Interviewer: The target is the DUF7700 domain-containing protein from Poribacteria bacterium.
Target sequence: MAEITISAGGLEFRVEYRTFGGDRGPAVRVFGNVDGQDTQILRFDCFDHTPHYHYDPTGMDAYHFMDRAVTPDVVAYSLAQLRDNTKAMVKAAGYPDLASSVDGEAVANSIGDIRAAMEGAAAEAGAQ
Starting antibody, HC and LC variable domains, each numbered sequentially: VH: QVQLQQWGAGLLKPSETLSLTCGVYGESLKDKLWSWVRQPPGKRLEWIGEIFSNGFENYHPSLKSRVTISLDMSKNQFSLNLTSVTAADTAVYFCARYSFGRDRGLDPWGQGTLVTVSS VL: DIQMTQSPSFVSASVGDRVTITCRASQGVDDQLAWYQQKPGKAPKLVIYAAKNLASGVPSRFSGSGSGTEFTLTISSLQPEDFATYYCQHFYDNWSFGQGTKLEIK

In silico complex, binder last:
């Protein structure tokens, strides 16, 4: 699946469709520039059966499952978190300097584009 | 720290059902994929299938019609049933854990159970 | 199914040698690849996860590299306890294993 990148608020949102064992789903990886290095800060894996997200996936790699019994639309939940909490999540992932430069309003204004990319990735995967 | 111990009958006749149980000690079954893998004598490892704590199951297509993996959350155990066995099912059977964080792979493994299907 | 092919099938080496084992996937598996060590009569042990990361408790003489279809496991200076069979495994679809590479003492 081709990766789609949306730049907003000092971050890059890289959307793809992932396959993992018997599971699959759209994913968005959040990147920022940390001391000149392209660094993955967050990842949301909106899988059909084991949806979850990661803080600092290449470092401390803290992860949390989304329970579809409580949150049936994990894409919408993930996008709401990015809309409302990206700056706080970047800080919680261990990147306070990057977080201070995040423009949360710009991220919020780009959620529609990120949603369209995730829905497009899911639709393309279903057609193949 | 986390240990998997497995048990079950190791000698079967053709057409019987293979039944193995894996006990998990040191953590709960929640939020991990619990897997079974087998190794026929002198051959490569073969993944059989897995189960997640929410009931999600995934099986190798070649075994899907004969295999069931089940969780028992109250006993902190998971099991393998493989029906209608033949000599081709003779192997050492292992249970194993997959974690989504660091150490993303099968770790730890159970001790293995040799299952022999005789004629 | 994605086929995993390891090379070489056998390595004969001495303590202190540098050894490299290759795993090739028939189609891309991203970085969703692990390496295992298995000694006779024992369960496999995780050595490398996500193609490049050292598993907990594994000595730093082990390293992994690669992505997509080509992967390597390297042991920089063999120790007596490293003589075993090594398997790669992908997690992209049916979690297939390679056929193994047996590392024997010379």
């Amino acid at each position: 699946m081709a990766e789609i990148t949306i730049s907003a608020g000092g971050l890059e949102f890289r959307v793809e469709y992932r396959t993992f064992g018997g599971d699959r789903g759209p994913a968005v990886r959040v990147f920022g520039n940390v001391d000149g290095q392209d660094t993955q800060i967050l990842r949301f894996d909106c899988f059909d059966h084991t949806p979850h997200y990661h803080y600092d996936p290449t470092g401390m790699d803290a992860y949390h499952f989304m329970d579809r019994a409580v949150t049936p639309d994990v894409v919408a939940y993930s996008l709401a978190q990015l809309r409302d909490n990206t700056k706080a999540m970047v800080k919680a992932a261990g990147y306070p300097d990057l977080a201070s430069s995040v423009d949360g309003e710009a991220v919020a204004n780009s959620i529609g584009d990120i949603r369209a990319a995730m829905e497009g990735a899911a639709a393309e995967a279903g057609a193949q | 720290q986390v240990q998997l111990q497995q048990w079950g009958a190791g000698l079967l006749k053709p057409s019987e059902t293979l039944s193995l149980t894996c006990g998990v000690y040191g953590e709960s079954l929640k939020d991990k994929l619990w897997s079974w893998v087998r190794q026929p004598p002198g051959k490569r490892l073969e993944w059989i299938g897995e189960i997640f704590s929410n009931g999600f199951e995934n099986y190798h297509p070649s075994l899907k019609s004969r295999v069931t993996i089940s969780l028992d959350m109250s006993k902190n155990q998971f099991s393998l049933n493989l029906t209608s066995v033949t000599a081709a099912d003779t192997a050492v059977y292992f249970c194993a854990r997959y974690s989504f964080g660091r150490d993303r792979g099968l770790d730890p493994w159970g001790q293995g159970t040799l299952v022999t299907v005789s004629s | 199914d994605i086929q995993m092919t390891q090379s070489p099938s056998f390595v004969s080496a001495s303590v202190g040698d540098r050894v490299t084992i290759t795993c090739r996937a028939s189609q891309g598996v991203d970085d969703q690849l692990a390496w295992y060590q298995q000694k006779p009569g024992k369960a496999p042990k995780l050595v490398i996860y996500a193609a490049k990361n050292l598993a907990s408790g594994v000595p730093s003489r082990f390293s992994g590299s690669g992505s997509g279809t080509e992967f390597t496991l390297t042991i920089s200076s063999l120790q007596p306890e490293d003589f075993a069979t090594y398997y790669c495994q992908h997690f992209y679809d049916n979690w297939s294993f390679g056929q193994g590479t047996k590392l024997e003492i010379k």
Structures and outcomes alike are computed, not measured: each verdict on binding rests on how the interface scores in a predicted structure. The first variant joins two CDR-H1 substitutions, HC D31N + L33K. How does it do?

Designer: It underperforms the template in silico, so the template stays. HC Asn31 keeps Asp31's contact with target Phe65 and adds a hydrogen bond from its backbone to Tyr63. HC Leu33 rests against target Phe20, whereas Lys33 only grazes Thr50. My inference is that a charged lysine is a poor replacement for a greasy leucine beside Phe20, though the two changes come together.

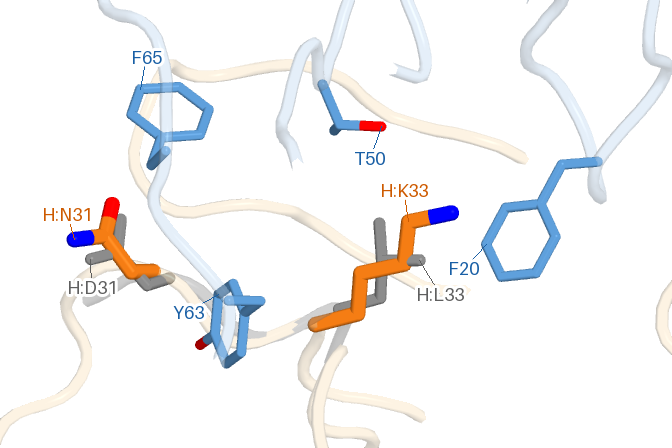
HC D31N and L33K near target Phe20, Thr50, Tyr63 and Phe65, with the old side chains gray, the new ones orange and the target blue. These views use one predicted model apiece and draw its polar contacts as dashes; the description keeps to bonds found in a majority of the models.

Interviewer: Next is HC N58R + S99L, one change in CDR-H2 and one in CDR-H3.

Designer: This variant underperforms by a wide margin in silico, and the template is unchanged. Yet HC Arg58 keeps Asn58's contact with target Gly22 and gains a hydrogen bond to the backbone of Gly21. HC Leu99 touches Tyr63 as lightly as Ser99 does. Elsewhere HC Leu33, LC Phe91 and LC Trp95 all let go of target Phe20. The contacts don't show which substitution is responsible, or why the drop is so large.

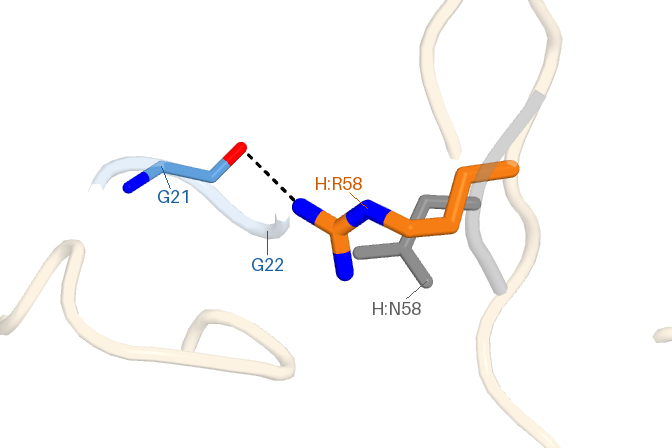
HC N58R near target Gly21 and Gly22.

Interviewer: What about HC F56W in CDR-H2 with LC W95P in CDR-L3?

Designer: In silico it performs on par with the template, so it isn't carried forward. HC Phe56 lies against target Gly22 and His49; Trp56 also reaches Asp23 and Thr50, and hydrogen-bonds to His49. LC Trp95 covers Phe20 and Gly21, while Pro95 makes no lasting contact. HC Leu33 and LC Phe91 also leave Phe20, and LC Tyr92 swaps its packing on Thr19 for a backbone hydrogen bond to it. Perhaps the gains around Trp56 offset the losses around Phe20.

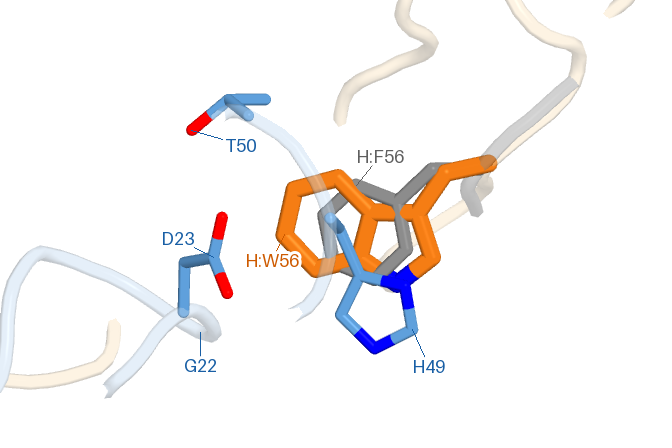
HC F56W near target Gly22, Asp23, His49 and Thr50.

Interviewer: The same HC F56W now comes with HC K32Y, in CDR-H1.

Designer: This variant outperforms the template in silico and becomes the new one, with both substitutions kept. HC Trp56 again extends from target Gly22 and His49 to Asp23 and Thr50, probably because its aromatic surface is larger than phenylalanine's. HC Tyr32 touches target Tyr63 only in passing, as Lys32 does, so its contacts reveal little about its share.

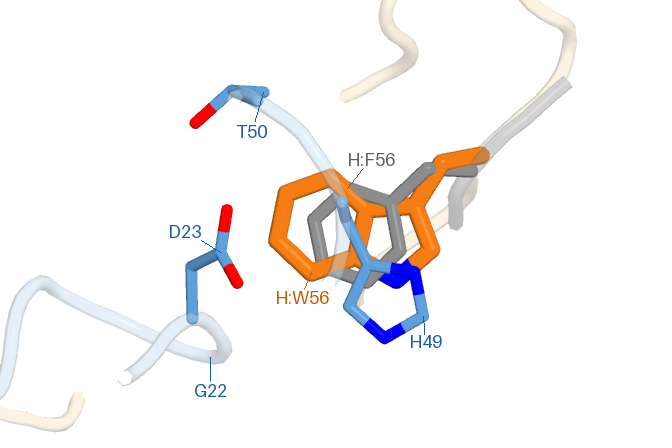
HC F56W near target Gly22, Asp23, His49 and Thr50, here from the variant that also carries K32Y.

Interviewer: Three loops change at once in HC F52M + Y98G + LC D93L.

Designer: It underperforms drastically in silico, and the template holds. The prediction doesn't settle on a reliable arrangement, so the new contacts can't be read. In the template, HC Phe52 packs against target Thr50 and Phe65, HC Tyr98 covers Phe20, and LC Asp93 sits loosely by Gly21 and Gly22. A likely factor is the loss of two aromatic side chains, since glycine has nothing to lay over Phe20.

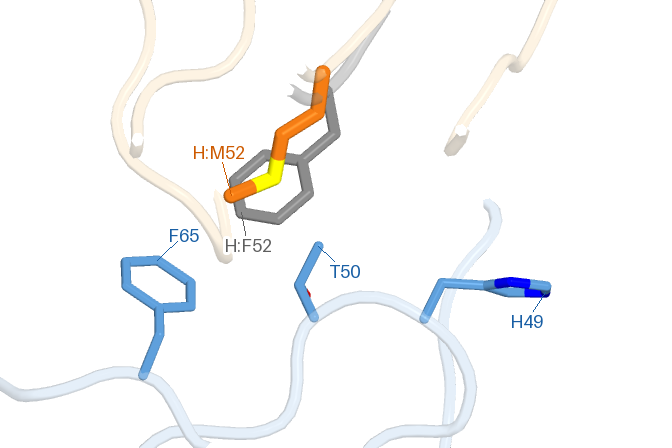
HC F52M near target His49, Thr50 and Phe65, with the variant laid onto the template's pose.

Interviewer: And HC Y32V + N58E + S99H?

Designer: A steep loss: the variant underperforms in silico and is set aside. HC His99 keeps Ser99's hydrogen bond to target Tyr63 and packs there too. HC Val32 loses Tyr32's light touch on Tyr63, and HC Glu58 stays only loosely near Gly22. Away from the edits, HC Arg102 loses its hydrogen bond to the backbone of Gly59, and LC Gln32 replaces LC Trp95 against Phe20. Losing the Arg102 bond may matter, but no single substitution can be blamed.

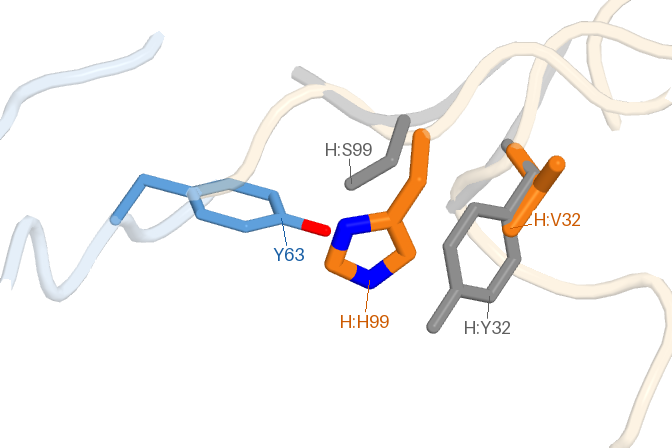
HC S99H and Y32V near target Tyr63.

Interviewer: HC N54S + G101T + R102K touches CDR-H2 and CDR-H3.

Designer: In silico this one falls far short of the template, which stays. HC Asn54 hydrogen-bonds to the backbone of target His49, and Ser54 makes no steady contact. HC Lys102 still packs on Met60, and now Asp61, but loses Arg102's hydrogen bond to the backbone of Gly59. HC Thr101 gains a bond to the backbone of Asp61 and packs on Tyr63. I infer that these gains don't repay two lost polar anchors.

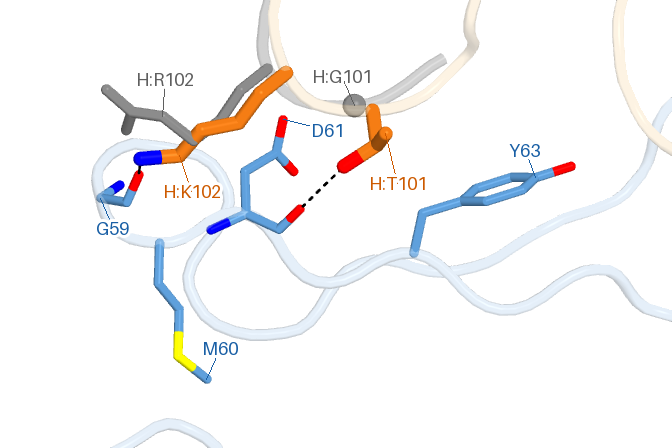
HC R102K and G101T near target Gly59, Met60, Asp61 and Tyr63.

Interviewer: Now two CDR-H3 aromatics change: HC Y98K + F100E.

Designer: The variant underperforms severely in silico, leaving the template as it is. HC Lys98 still packs on target Phe20. HC Phe100, however, fills a patch formed by Phe20, Thr50, His52, Tyr63 and Phe65, and Glu100 leaves it for a loose position near Met60 and Asp61. The whole pose shifts, and HC Arg102 loses its bond to Gly59. A negative charge probably suits that largely aromatic patch badly.

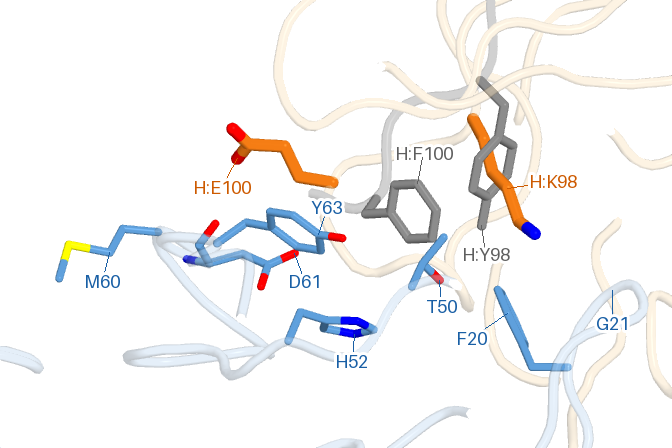
HC F100E and Y98K near target Phe20, Thr50, His52, Met60, Asp61 and Tyr63.

Interviewer: HC Y98F + LC F91N + LC W95P changes aromatics on both chains.

Designer: It outperforms the template in silico, and all three substitutions carry forward. HC Phe98 keeps Tyr98's packing on target Phe20. LC Asn91 gives up Phe91's contact with Phe20 but retains the backbone-to-backbone hydrogen bond with Gly21. LC Pro95 drops Trp95's contacts, while HC Arg104 moves onto Phe20. It seems the light chain's aromatic cover of Phe20 is dispensable here, although the contacts don't explain why the variant improves.

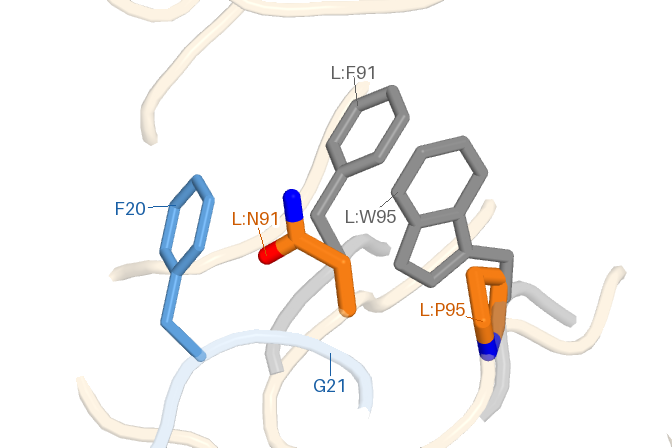
LC F91N and W95P near target Phe20 and Gly21.

Interviewer: What does HC D31Y + W56H do?

Designer: It underperforms heavily in silico, so the template remains. There is no dependable predicted pose to compare. In the template, HC Asp31 packs on target Phe65, and HC Trp56 spans Gly22, Asp23, His49 and Thr50. Histidine's smaller ring probably can't cover as much of that surface, but the effect of D31Y isn't separated.

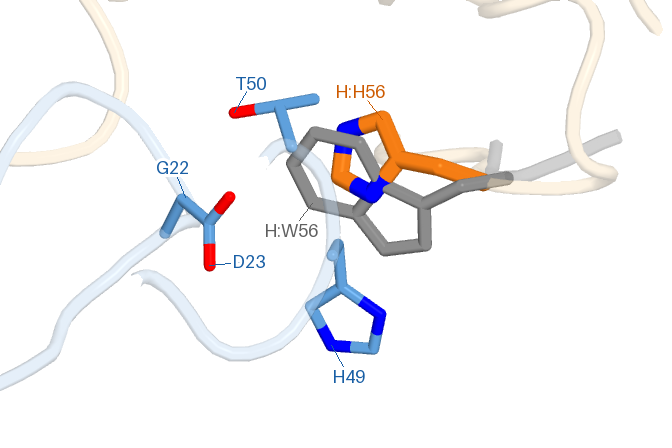
HC W56H near target Gly22, Asp23, His49 and Thr50, with the variant laid onto the template's pose.

Interviewer: HC Y32W + F100Y + R102G is next.

Designer: This variant underperforms in silico and isn't adopted. HC Trp32 now packs on target Tyr63. HC Tyr100 gains a hydrogen bond to the backbone of Phe65 but loses Phe20. HC Gly102 gives up both of Arg102's hydrogen bonds, to the backbone of Gly59 and, from its own backbone, to Asp61. HC Asp103 forms a new salt bridge with target Arg43. Glycine has no side chain to replace arginine's, which is a plausible part of the cost.

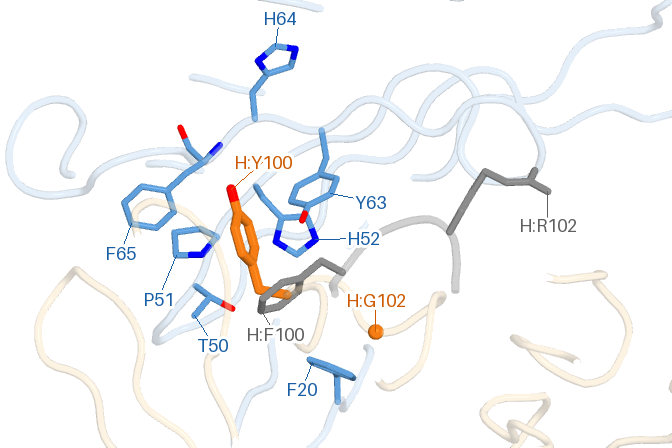
HC F100Y and R102G near target Phe20, Thr50, His52, Tyr63 and Phe65.

Interviewer: And HC F52V + F100I + LC Y92F?

Designer: It trails the template by a large margin in silico, and nothing is carried forward. HC Val52 keeps target Thr50 but loses Phe65. HC Ile100 keeps Phe20, His52, Tyr63 and Phe65 but loses Thr50. LC Phe92 preserves the backbone hydrogen bond to Thr19. The likelier problem is the pair of heavy-chain changes, where smaller aliphatic side chains replace aromatic rings.

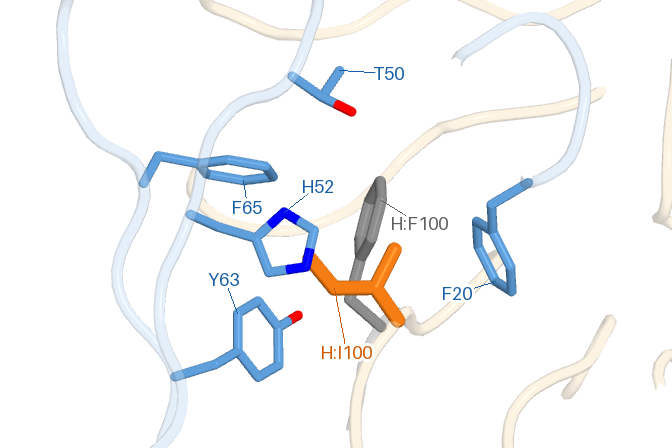
HC F100I near target Phe20, Thr50, His52, Tyr63 and Phe65.

Interviewer: HC F100M + R102K revisits two of those positions.

Designer: In silico the variant underperforms, and the template stands. HC Met100 touches all five target residues that Phe100 does. HC Lys102 keeps the hydrogen bond to the backbone of Gly59 but loses the one from Arg102's backbone to Asp61. Methionine has no aromatic ring, which may count against it, but these small contact changes don't fully explain the result.

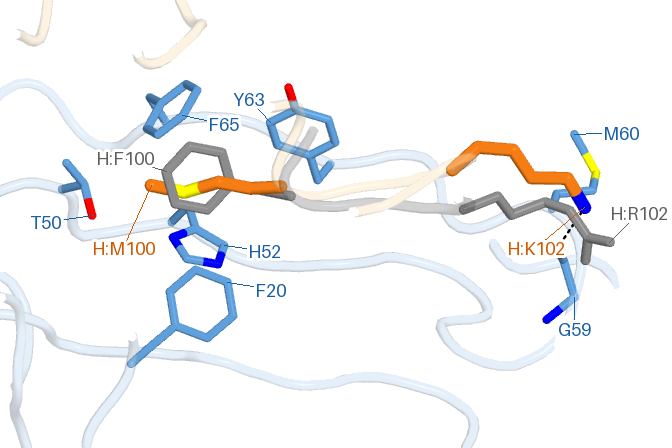
HC F100M and R102K near target Phe20, Thr50, Gly59, Met60, Tyr63 and Phe65.

Interviewer: How about HC S99N + LC D93G?

Designer: It outperforms the template in silico and replaces it, with both substitutions kept. LC Gly93 forms a backbone-to-backbone hydrogen bond with target Gly21, where Asp93 has only a glancing contact. LC Tyr92 returns to packing on Thr19, giving up its backbone bond there. HC Asn99 loses Ser99's slight touch on Tyr63. With no side chain in the way, Gly93 may let the two backbones come closer.

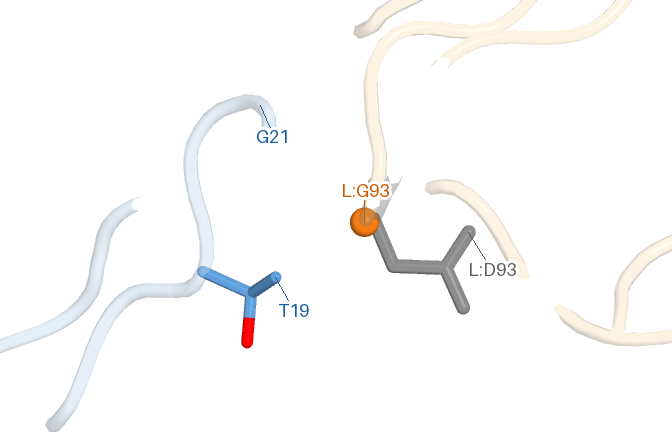
LC D93G near target Thr19 and Gly21.

Interviewer: Then there is HC Y32L + F98L.

Designer: The variant underperforms by a long way in silico, so the template is kept. HC Leu98 still packs on target Phe20, and HC Leu32 stays as marginal to Tyr63 as Tyr32. But HC Phe100 loses Phe65, and HC Arg104 loses Phe20. Leucine may not replace the aromatic ring at 98, though the two substitutions aren't separated.

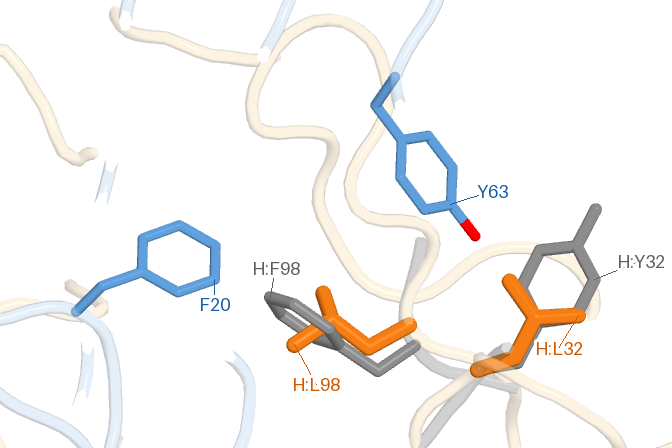
HC F98L and Y32L near target Phe20 and Tyr63.

Interviewer: So which design ends up best?

Designer: The template that includes HC S99N + LC D93G. Against the start it carries HC K32Y + F56W + Y98F + S99N and LC F91N + D93G + W95P, and it outperforms that start by a wide margin in silico.
Best design: VH: QVQLQQWGAGLLKPSETLSLTCGVYGESLKDYLWSWVRQPPGKRLEWIGEIFSNGWENYHPSLKSRVTISLDMSKNQFSLNLTSVTAADTAVYFCARFNFGRDRGLDPWGQGTLVTVSS VL: DIQMTQSPSFVSASVGDRVTITCRASQGVDDQLAWYQQKPGKAPKLVIYAAKNLASGVPSRFSGSGSGTEFTLTISSLQPEDFATYYCQHNYGNPSFGQGTKLEIK

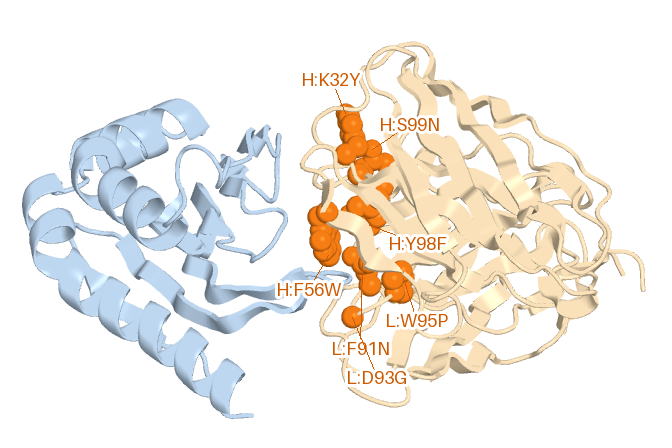
The whole complex, target pale blue and binder pale orange, with the side chains that differ from the start as orange spheres.

Interviewer: What does this target want from a binder?

Designer: The predictions favor an aromatic heavy-chain core. Phenylalanine at HC 100 suits the patch of Phe20, Thr50, His52, Tyr63 and Phe65; Glu, Tyr, Ile and Met all appear in underperforming variants. Keep Phe at HC 52, an aromatic at HC 98 and Trp at HC 56, over Gly22, Asp23, His49 and Thr50.

Around that core, keep the polar anchors: HC Asn54 to the backbone of His49, HC Arg102 to the backbone of Gly59, and HC Arg104, never varied here, in its salt bridge with Asp61. On the light chain, favor backbone hydrogen bonds to Gly21 from Asn91 and Gly93, with Tyr92 packing on Thr19.

Avoid charge or lost aromatic surface in the core, and be wary of changing HC Asn58 or shortening the polar anchors. Since every variant combines substitutions, these remain predicted preferences, not isolated effects.